User: The target is a bacterial SET domain-containing protein-lysine N-methyltransferase, possibly just one domain of it, and the binder is a nanobody.

Target: MKRVTVKVSKIQGKGVYALENIKKGEIVLEINDSHAVKDPSKLTKYQHEYECDYLADGKIVLMQPPERHINHSCDSSTYVKTIEGKRKVFAMKDIKKGDEITYDYSINGYNDGTFDCHCGSKNCRGVYQGNFFKLPKDLQIRYLPYLDNWFVKEHENEIDRLTRKH

Starting nanobody: QVQLVESGGGLVQAGGSLRLSCAASGSISSFRMLGWYRQAPGKQRELVAVIVNGKNTYYADSVEGRSTISSDNAKNTVYLQLSSLKPEDTAVYYCNARNFTPRGYGYAYEYWGQGTQVTVSS

Predicted structure:
């Protein structure tokens, strides 16, 4: 039974919406990473920009609906964890039927990309920051439980530094 | 903005080897794709190799098995090792760094170096 659907978004373009109430900590969906790109030189500019995901192990995959339509929000409702090699979307808080499913694209992010953010949340940062460690420190600390294990392992020194007491 | 500067090109005999370097003016660990491209006279620029997230590598068929791309985050440098060089490898080699914003926000940016000449004598 599917828990989500794709609709026109209040944030941008299409979005993913809850078909039922979802409790904090439940799985919202499993991300389909089975469409691997074998030769990135054959991807169009549009595919690179809109259709691909760049996985932690360096694989490039073509994103699949519904998850490719999950929008960014600075007050996000979900996070992603990898369990036994499978990426799963988990509820960060209780989600009501009809709510848009979002995640904060800065979580697990380590790049210098930015864009103007129009997510509409009360605590909108105004800009998406692609580097998790460039977020405000209090937000980095609040997001620690939601970091994926590969990200924590790859950035052990910065995570350790962030968690030390002063 | 990030500047990319290639070095290590030059004249080499067929069958020889070269190591190309690309020094970045900023951190390379934040780019999703780092790569090398080449352009021979009268031809279109073509992919040689890319490394994604510093881990997964892809090579053009023409250099598969005789090239290695790597990156060193501490030195902000990307390398291309070429071996068993052929006259057909003669080209200007360009370093490329790409970032993409996530999903549906449509912003991508990339940086190119000015290139380094590789000439393979027959």
């Amino acid at each position: 039974m599917k828990r989500v659907t794709v609709k026109v978004s209040k944030i941008q373009g299409k979005g993913v919406y809850a078909l039922e109430n979802i409790k904090k900590g439940e799985i919202v969906l499993e991300i389909n990473d089975s469409h691997a790109v074998k030769d990135p030189s054959k991807l169009t500019k549009y595919q690179h920009e809109y259709e691909c995901d760049y996985l932690a192990d360096g694989k490039i995959v073509l994103m699949q609906p519904p998850e490719r339509h999950i929008n960014h929000s600075c007050d996000s409702s979900t996070y992603v964890k990898t369990i036994e090699g499978k990426r799963k979307v988990f509820a960060m808080k209780d989600i009501k039927k009809g709510d848009e499913i979002t995640y904060d694209y800065s979580i697990n992010g380590y790049n210098d990309g930015t864009f103007d953010c129009h997510c509409g949340s009360k605590n909108c940062r105004g800009v998406y920051q692609g580097n998790f460690f460039k977020l405000p420190k209090d937000l980095q600390i609040r997001y620690l439980p939601y970091l994926d294990n590969w990200f924590v392992k790859e950035h052990e020194n910065e995570i350790d530094r962030l968690t030390r007491k002063h | 903005q990030v500047q990319l500067v290639e070095s290590g090109g030059g004249l080499v005999q067929a069958g020889g080897s070269l190591r190309l370097s690309c020094a970045a003016s900023g951190s390379i660990s934040s780019f999703r794709m780092l790569g090398w491209y080449r352009q021979a006279p009268g031809k279109q620029r073509e992919l040689v190799a890319v490394i994604v997230n510093g881990k997964n590598t892809y090579y053009a068929d023409s250099v598969e098995g005789r090239s290695t791309i790597s990156s060193d985050n501490a030195k902000n440098t990307v390398y291309l090792q070429l071996s068993s060089l052929k006259p057909e490898d003669t080209a200007v080699y360009y370093c490329n760094a790409r970032n993409f914003t996530p999903r549906g926000y449509g912003y991508a940016y990339e940086y190119w170096g000015q290139g380094t000449q590789v000439t393979v004598s027959s």

Where do they meet?

Advisor: The nanobody's CDR2 loop lies along the target's Tyr54 to Ile60, while CDR3 reaches an aromatic patch formed by the target's Tyr105, Phe115 and Tyr128. Numbering is sequential along each chain, not by an antibody scheme. All structures and binding effects here are model predictions, untested by any assay.

User: What does T101V, in CDR3, do?

Advisor: Predicted binding is essentially unchanged, so the starting design remains the running best. Threonine rests against the target's Phe115, and valine, similar in shape, also touches Gly113 and Tyr128. The hydroxyl seems dispensable.

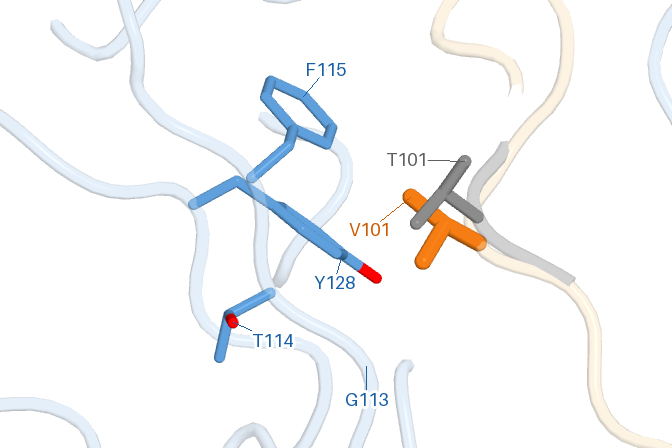
T101V near the target's Gly113, Phe115 and Tyr128, with the old side chain gray, the new one orange and target residues blue. The close-ups each come from a single predicted structure, whose polar contacts are dashed; the text counts only contacts that most of the models share.

User: And S30N, in CDR1?

Advisor: The predicted effect is neutral, and the substitution is dropped. Serine touches the target's Asn111 and hydrogen-bonds to Asp112. Asparagine touches both without that bond, which suggests the bond contributes little.

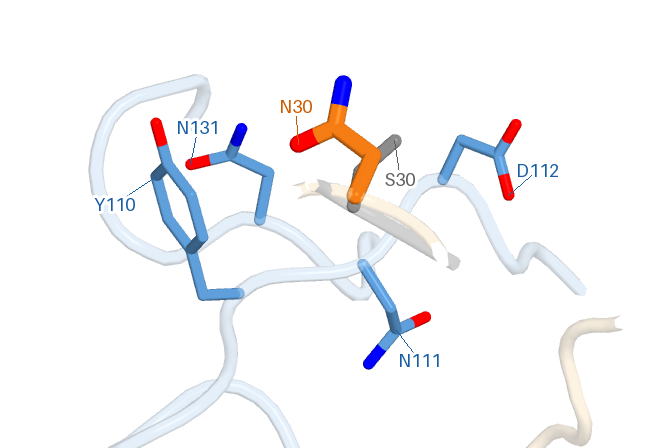
S30N beside the target's Asn111 and Asp112.

User: What about K55Q, in CDR2?

Advisor: It is predicted to bind far worse and is discarded. Lysine forms a salt bridge with the target's Glu154, lies against Asp57 and hydrogen-bonds to the Ala56 backbone. Losing a positive charge in this acidic spot may be the cause, but the variant cannot be placed reliably, so its contacts are unknown.

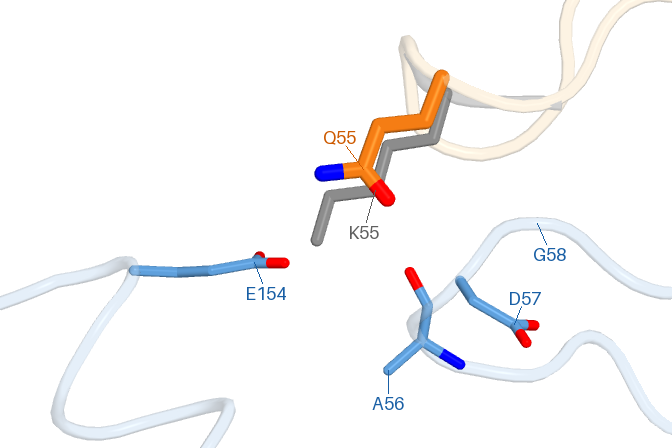
K55Q laid onto the earlier design's pose, near the target's Ala56, Asp57 and Glu154.

User: How does P102N, in CDR3, fare?

Advisor: The predicted effect is negative, so proline stays. Its ring nestles against the target's Tyr105 and Tyr128. Asparagine is more polar and restrains the backbone less, and either could matter, though the variant's position on the target is uncertain.

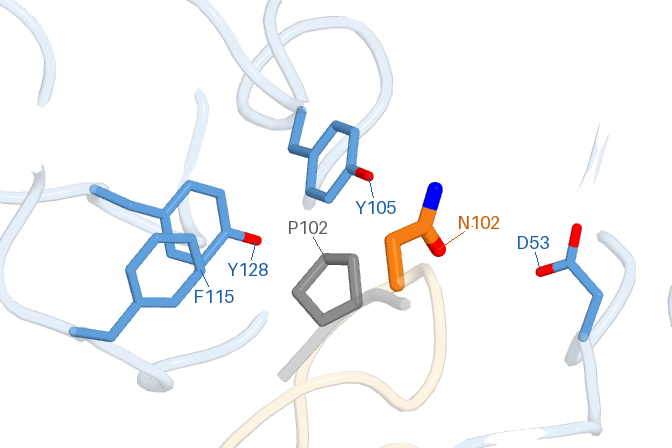
P102N laid onto the earlier design's pose, near the target's Tyr105 and Tyr128.

User: And Y105R, further along the nanobody's CDR3?

Advisor: This is predicted to strengthen binding and becomes the running best. The old tyrosine touches the target's Gln12, His72, Tyr105 and Phe115, and hydrogen-bonds to the His72 backbone. Arginine gives up His72 but keeps the others and hydrogen-bonds to Gln12. A flexible chain with a polar tip may suit this partly aromatic, partly polar spot. The nanobody's Tyr109 also gains contact with the target's Asp112.

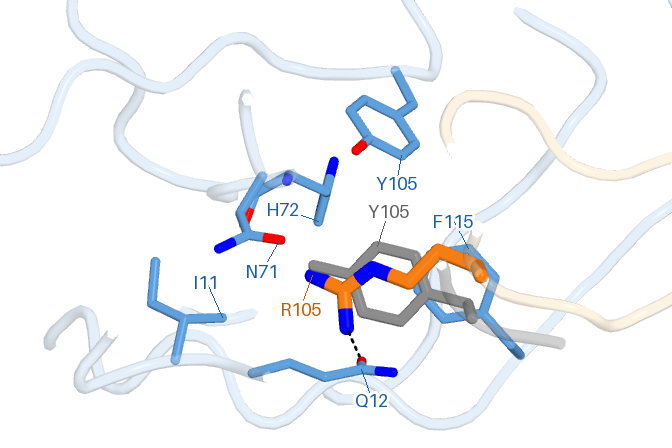
Y105R among the target's Gln12, His72, Tyr105 and Phe115.

User: What happens with R105W at that same position?

Advisor: Tryptophan is predicted to bind worse, so arginine is kept. The ring sits against the target's His72, Tyr105 and Phe115 but loses Gln12 altogether. Aromatic packing apparently does not make up for arginine's polar reach.

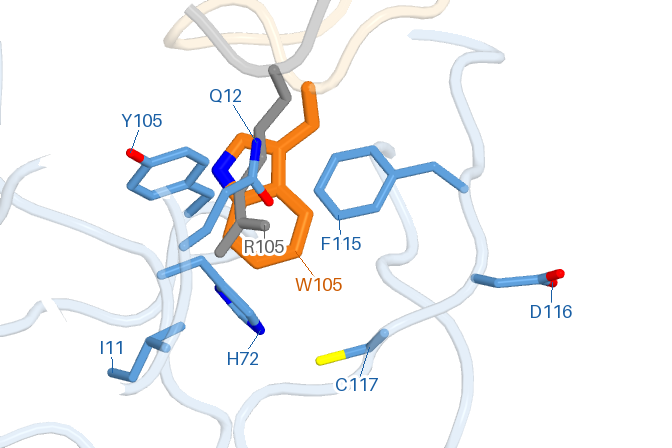
R105W among the target's Gln12, His72, Tyr105 and Phe115.

User: What about G104Y, next door?

Advisor: It is predicted to weaken binding sharply and is set aside. Glycine only grazes the target's Glu49, Tyr50 and Met63. Tyrosine may be too bulky, or the loop may need glycine's backbone freedom; with no dependable placement for the variant, both are guesses.

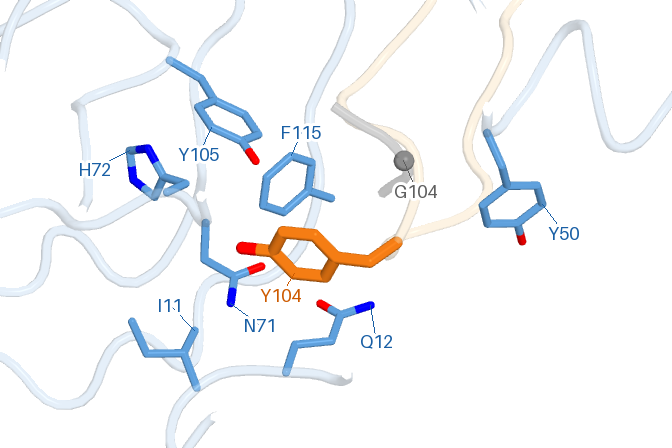
G104Y laid onto the earlier design's pose, with the target's Gln12, Tyr50, His72 and Tyr105.

User: Back in CDR2, what does N56R do?

Advisor: The predicted effect is positive, making this the running best. Asparagine touches the target's Gly58 and hydrogen-bonds to its backbone. Arginine loses that bond but extends along Gly58 and Lys59, so broader packing may explain the gain. The nanobody's Ser30 also picks up contact with the target's Asn111.

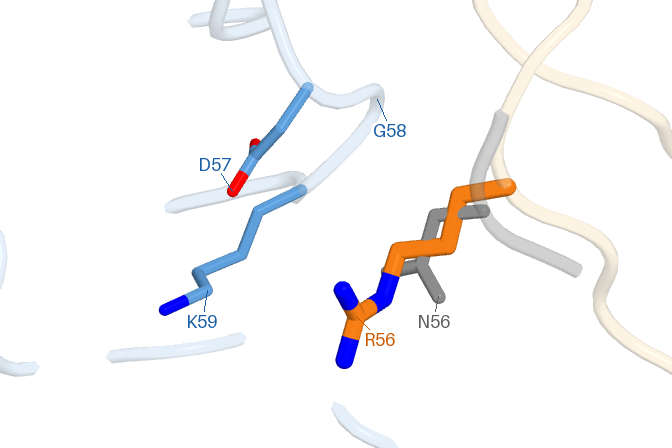
N56R along the target's Asp57, Gly58 and Lys59.

User: What about T101V together with E110D, both in CDR3?

Advisor: The pair is predicted to bind better, and both are carried forward. Valine touches the target's Phe115 and Tyr128, as threonine does in the running best, and neither acidic residue at nanobody position 110 makes lasting contact. Elsewhere, the nanobody's Leu47 and Tyr107 gain the target's Pro40 and Glu49, while its Ser30, Met33 and Arg103 lose Asn111, His48 and Met63, respectively. These shifts offer no clear explanation. T101V alone is neutral in an earlier background, but E110D is untested alone, so neither gets the credit.

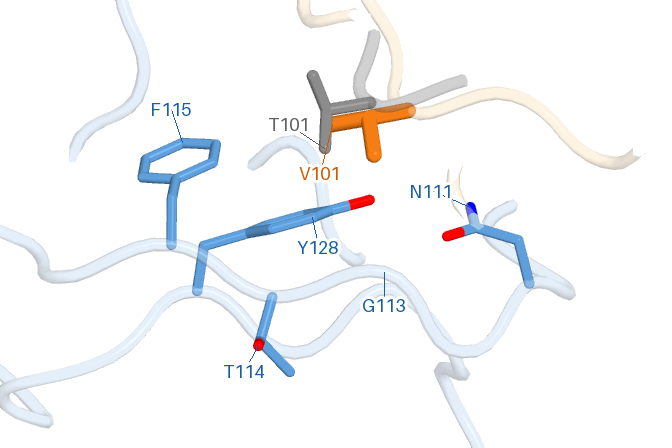
T101V beside the target's Phe115 and Tyr128.

User: And P102T with R105G, in the same loop?

Advisor: The predicted effect is strongly negative, and neither is kept. Proline's packing against the target's Tyr105 and Tyr128 dwindles to threonine's faint touch on Tyr105. Arginine's contact with Phe115 disappears, with glycine just brushing Tyr50. Both changes pull away from the aromatic patch, so either could be responsible.

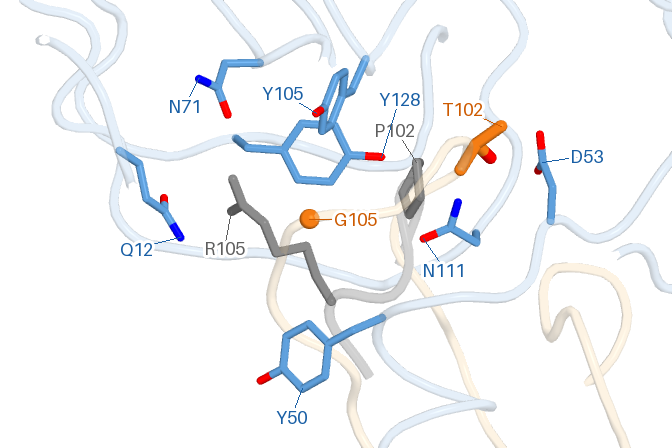
P102T and R105G, with the target's Tyr50, Tyr105 and Tyr128.

User: How does K55R in CDR2 do alongside F100V in CDR3?

Advisor: Together they are predicted to bind much worse, leaving the running best unchanged. Arginine preserves lysine's contact with the target's Asp57 and salt bridge with Glu154, and adds a hydrogen bond to the Ala56 backbone. Valine touches Tyr54, as phenylalanine does. The nanobody's Tyr107 loses the target's Glu49, but other CDR3 contacts appear, so the contacts hardly explain the drop. Valine may cover Tyr54 less well, or arginine may fit less well than lysine.

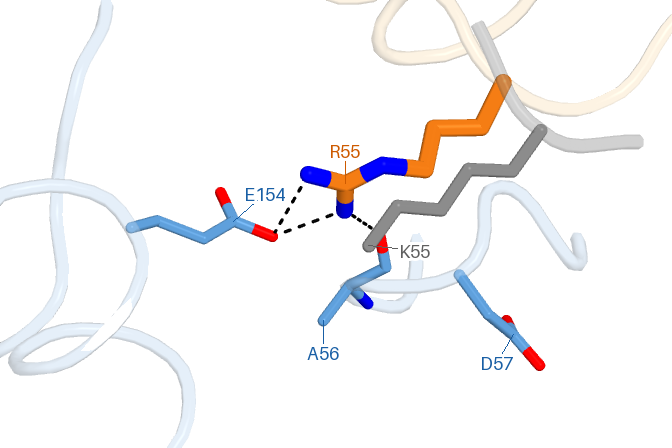
K55R near the target's Ala56, Asp57 and Glu154.

User: What about R56G in CDR2 with P102Q in CDR3?

Advisor: This combination is predicted to weaken binding and is dropped. Glycine gives up arginine's packing along the target's Gly58 and Lys59, only skimming Asp57 and Gly58. Glutamine loses proline's contact with Tyr128 and scarcely reaches Tyr105. Either loss could contribute.

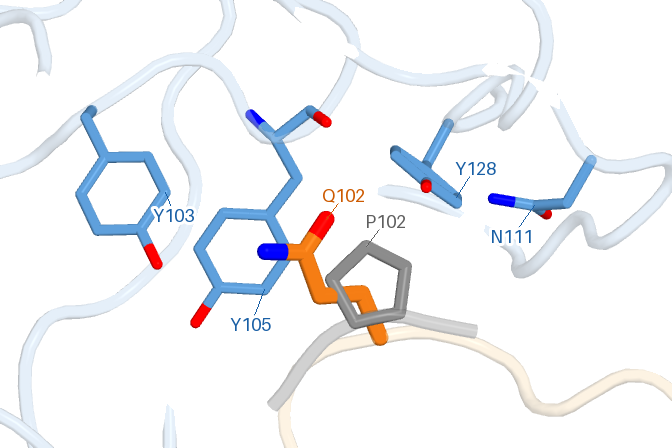
P102Q near the target's Tyr105 and Tyr128.

User: And P102R by itself?

Advisor: It is predicted to bind worse, so proline remains. Arginine touches the target's Met63 and Tyr105 and hydrogen-bonds to Tyr103, but loses Tyr128. The nanobody's Gly104 gains hydrogen bonds to the target's Glu49 and Tyr50, while its Leu47 and Tyr107 lose Pro40 and Glu49. The new bonds do not seem to replace proline's compact fit and rigidity.

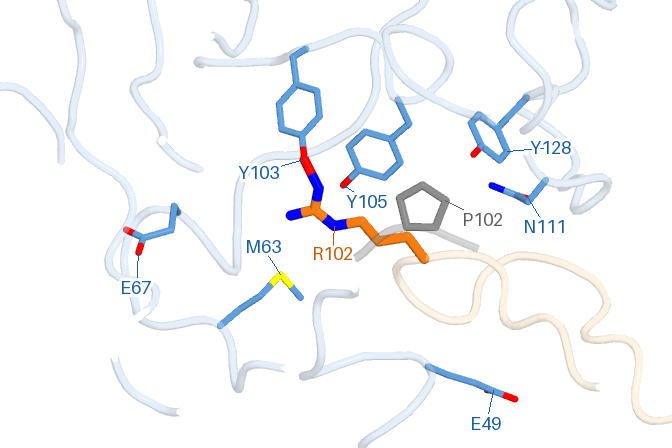
P102R among the target's Met63, Tyr103, Tyr105 and Tyr128.

User: What does R103E, also in CDR3, do?

Advisor: The predicted effect is negative, and arginine is retained. It lies along the target's Arg68 to Ile70 and Tyr105, hydrogen-bonding to Tyr105 and to the backbones of Arg68 and Ile70. Glutamate loses all this and sits near the target's Asp53, where the like charges probably repel.

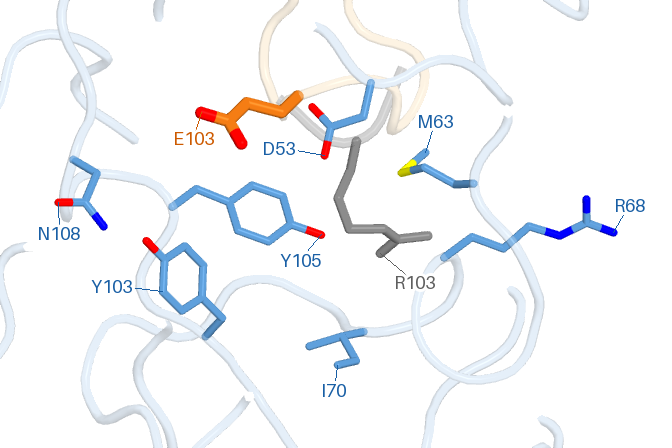
R103E among the target's Asp53, Arg68, Ile70 and Tyr105.

User: What about T57A in CDR2 with V101Y in CDR3?

Advisor: These are predicted to strengthen binding, and both join the running best. Neither threonine nor alanine at nanobody position 57 makes steady contact. Tyrosine keeps valine's contacts with the target's Phe115 and Tyr128, extends over Gly113 and Thr114, and hydrogen-bonds to the Thr114 backbone. That wider coverage is a plausible reason, although neither substitution is tested alone.

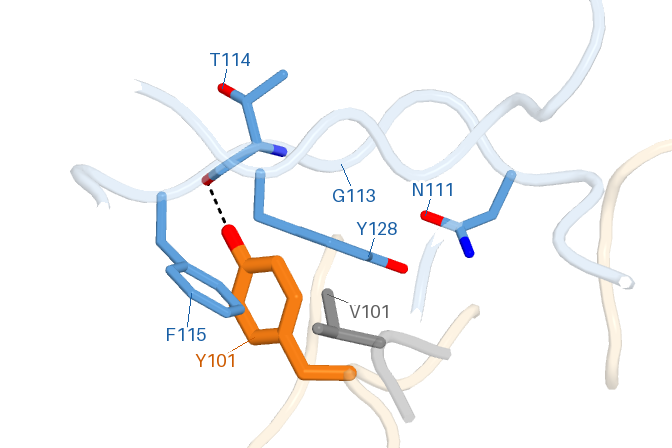
V101Y against the target's Gly113, Thr114, Phe115 and Tyr128.

User: Which design is best overall?

Advisor: That last one, carrying N56R, T57A, T101Y, Y105R and E110D. It is predicted to bind far better than the start, with a confidently modelled interface.

Final nanobody: QVQLVESGGGLVQAGGSLRLSCAASGSISSFRMLGWYRQAPGKQRELVAVIVNGKRAYYADSVEGRSTISSDNAKNTVYLQLSSLKPEDTAVYYCNARNFYPRGRGYAYDYWGQGTQVTVSS

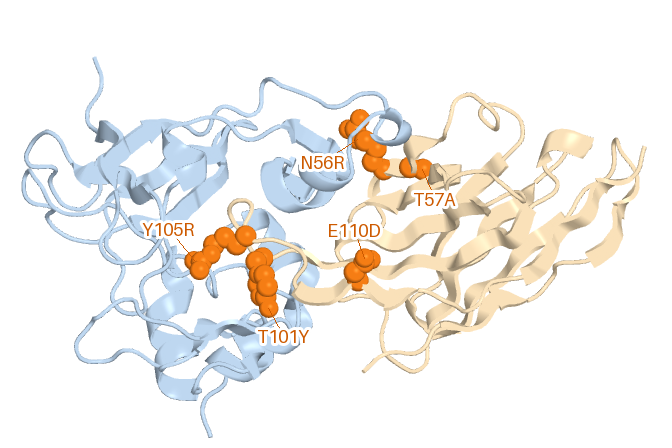
The final complex, with the target pale blue, the nanobody pale orange and side chains that differ from the start as orange spheres.

User: So what does this target want from a binder?

Advisor: In CDR3, the predictions favor compact, rigid Pro102 against the target's Tyr105 and Tyr128, followed by Arg103, which in the final model forms a salt bridge with the target's Asp53. They favor keeping the nanobody's Gly104, and arginine over an aromatic at its position 105, within reach of the target's Gln12. The nanobody's position 101 accommodates tyrosine beside the target's Phe115, and Phe100 is best left against the target's Tyr54, though the evidence for both comes from paired substitutions.

In CDR2, they favor Lys55 facing the target's Glu154 and a long side chain such as Arg56 along the target's Gly58 and Lys59.

On the nanobody, the predictions argue against neutralizing Lys55, replacing Pro102 with a polar residue, putting an acid at 103 or adding a bulky ring at 104.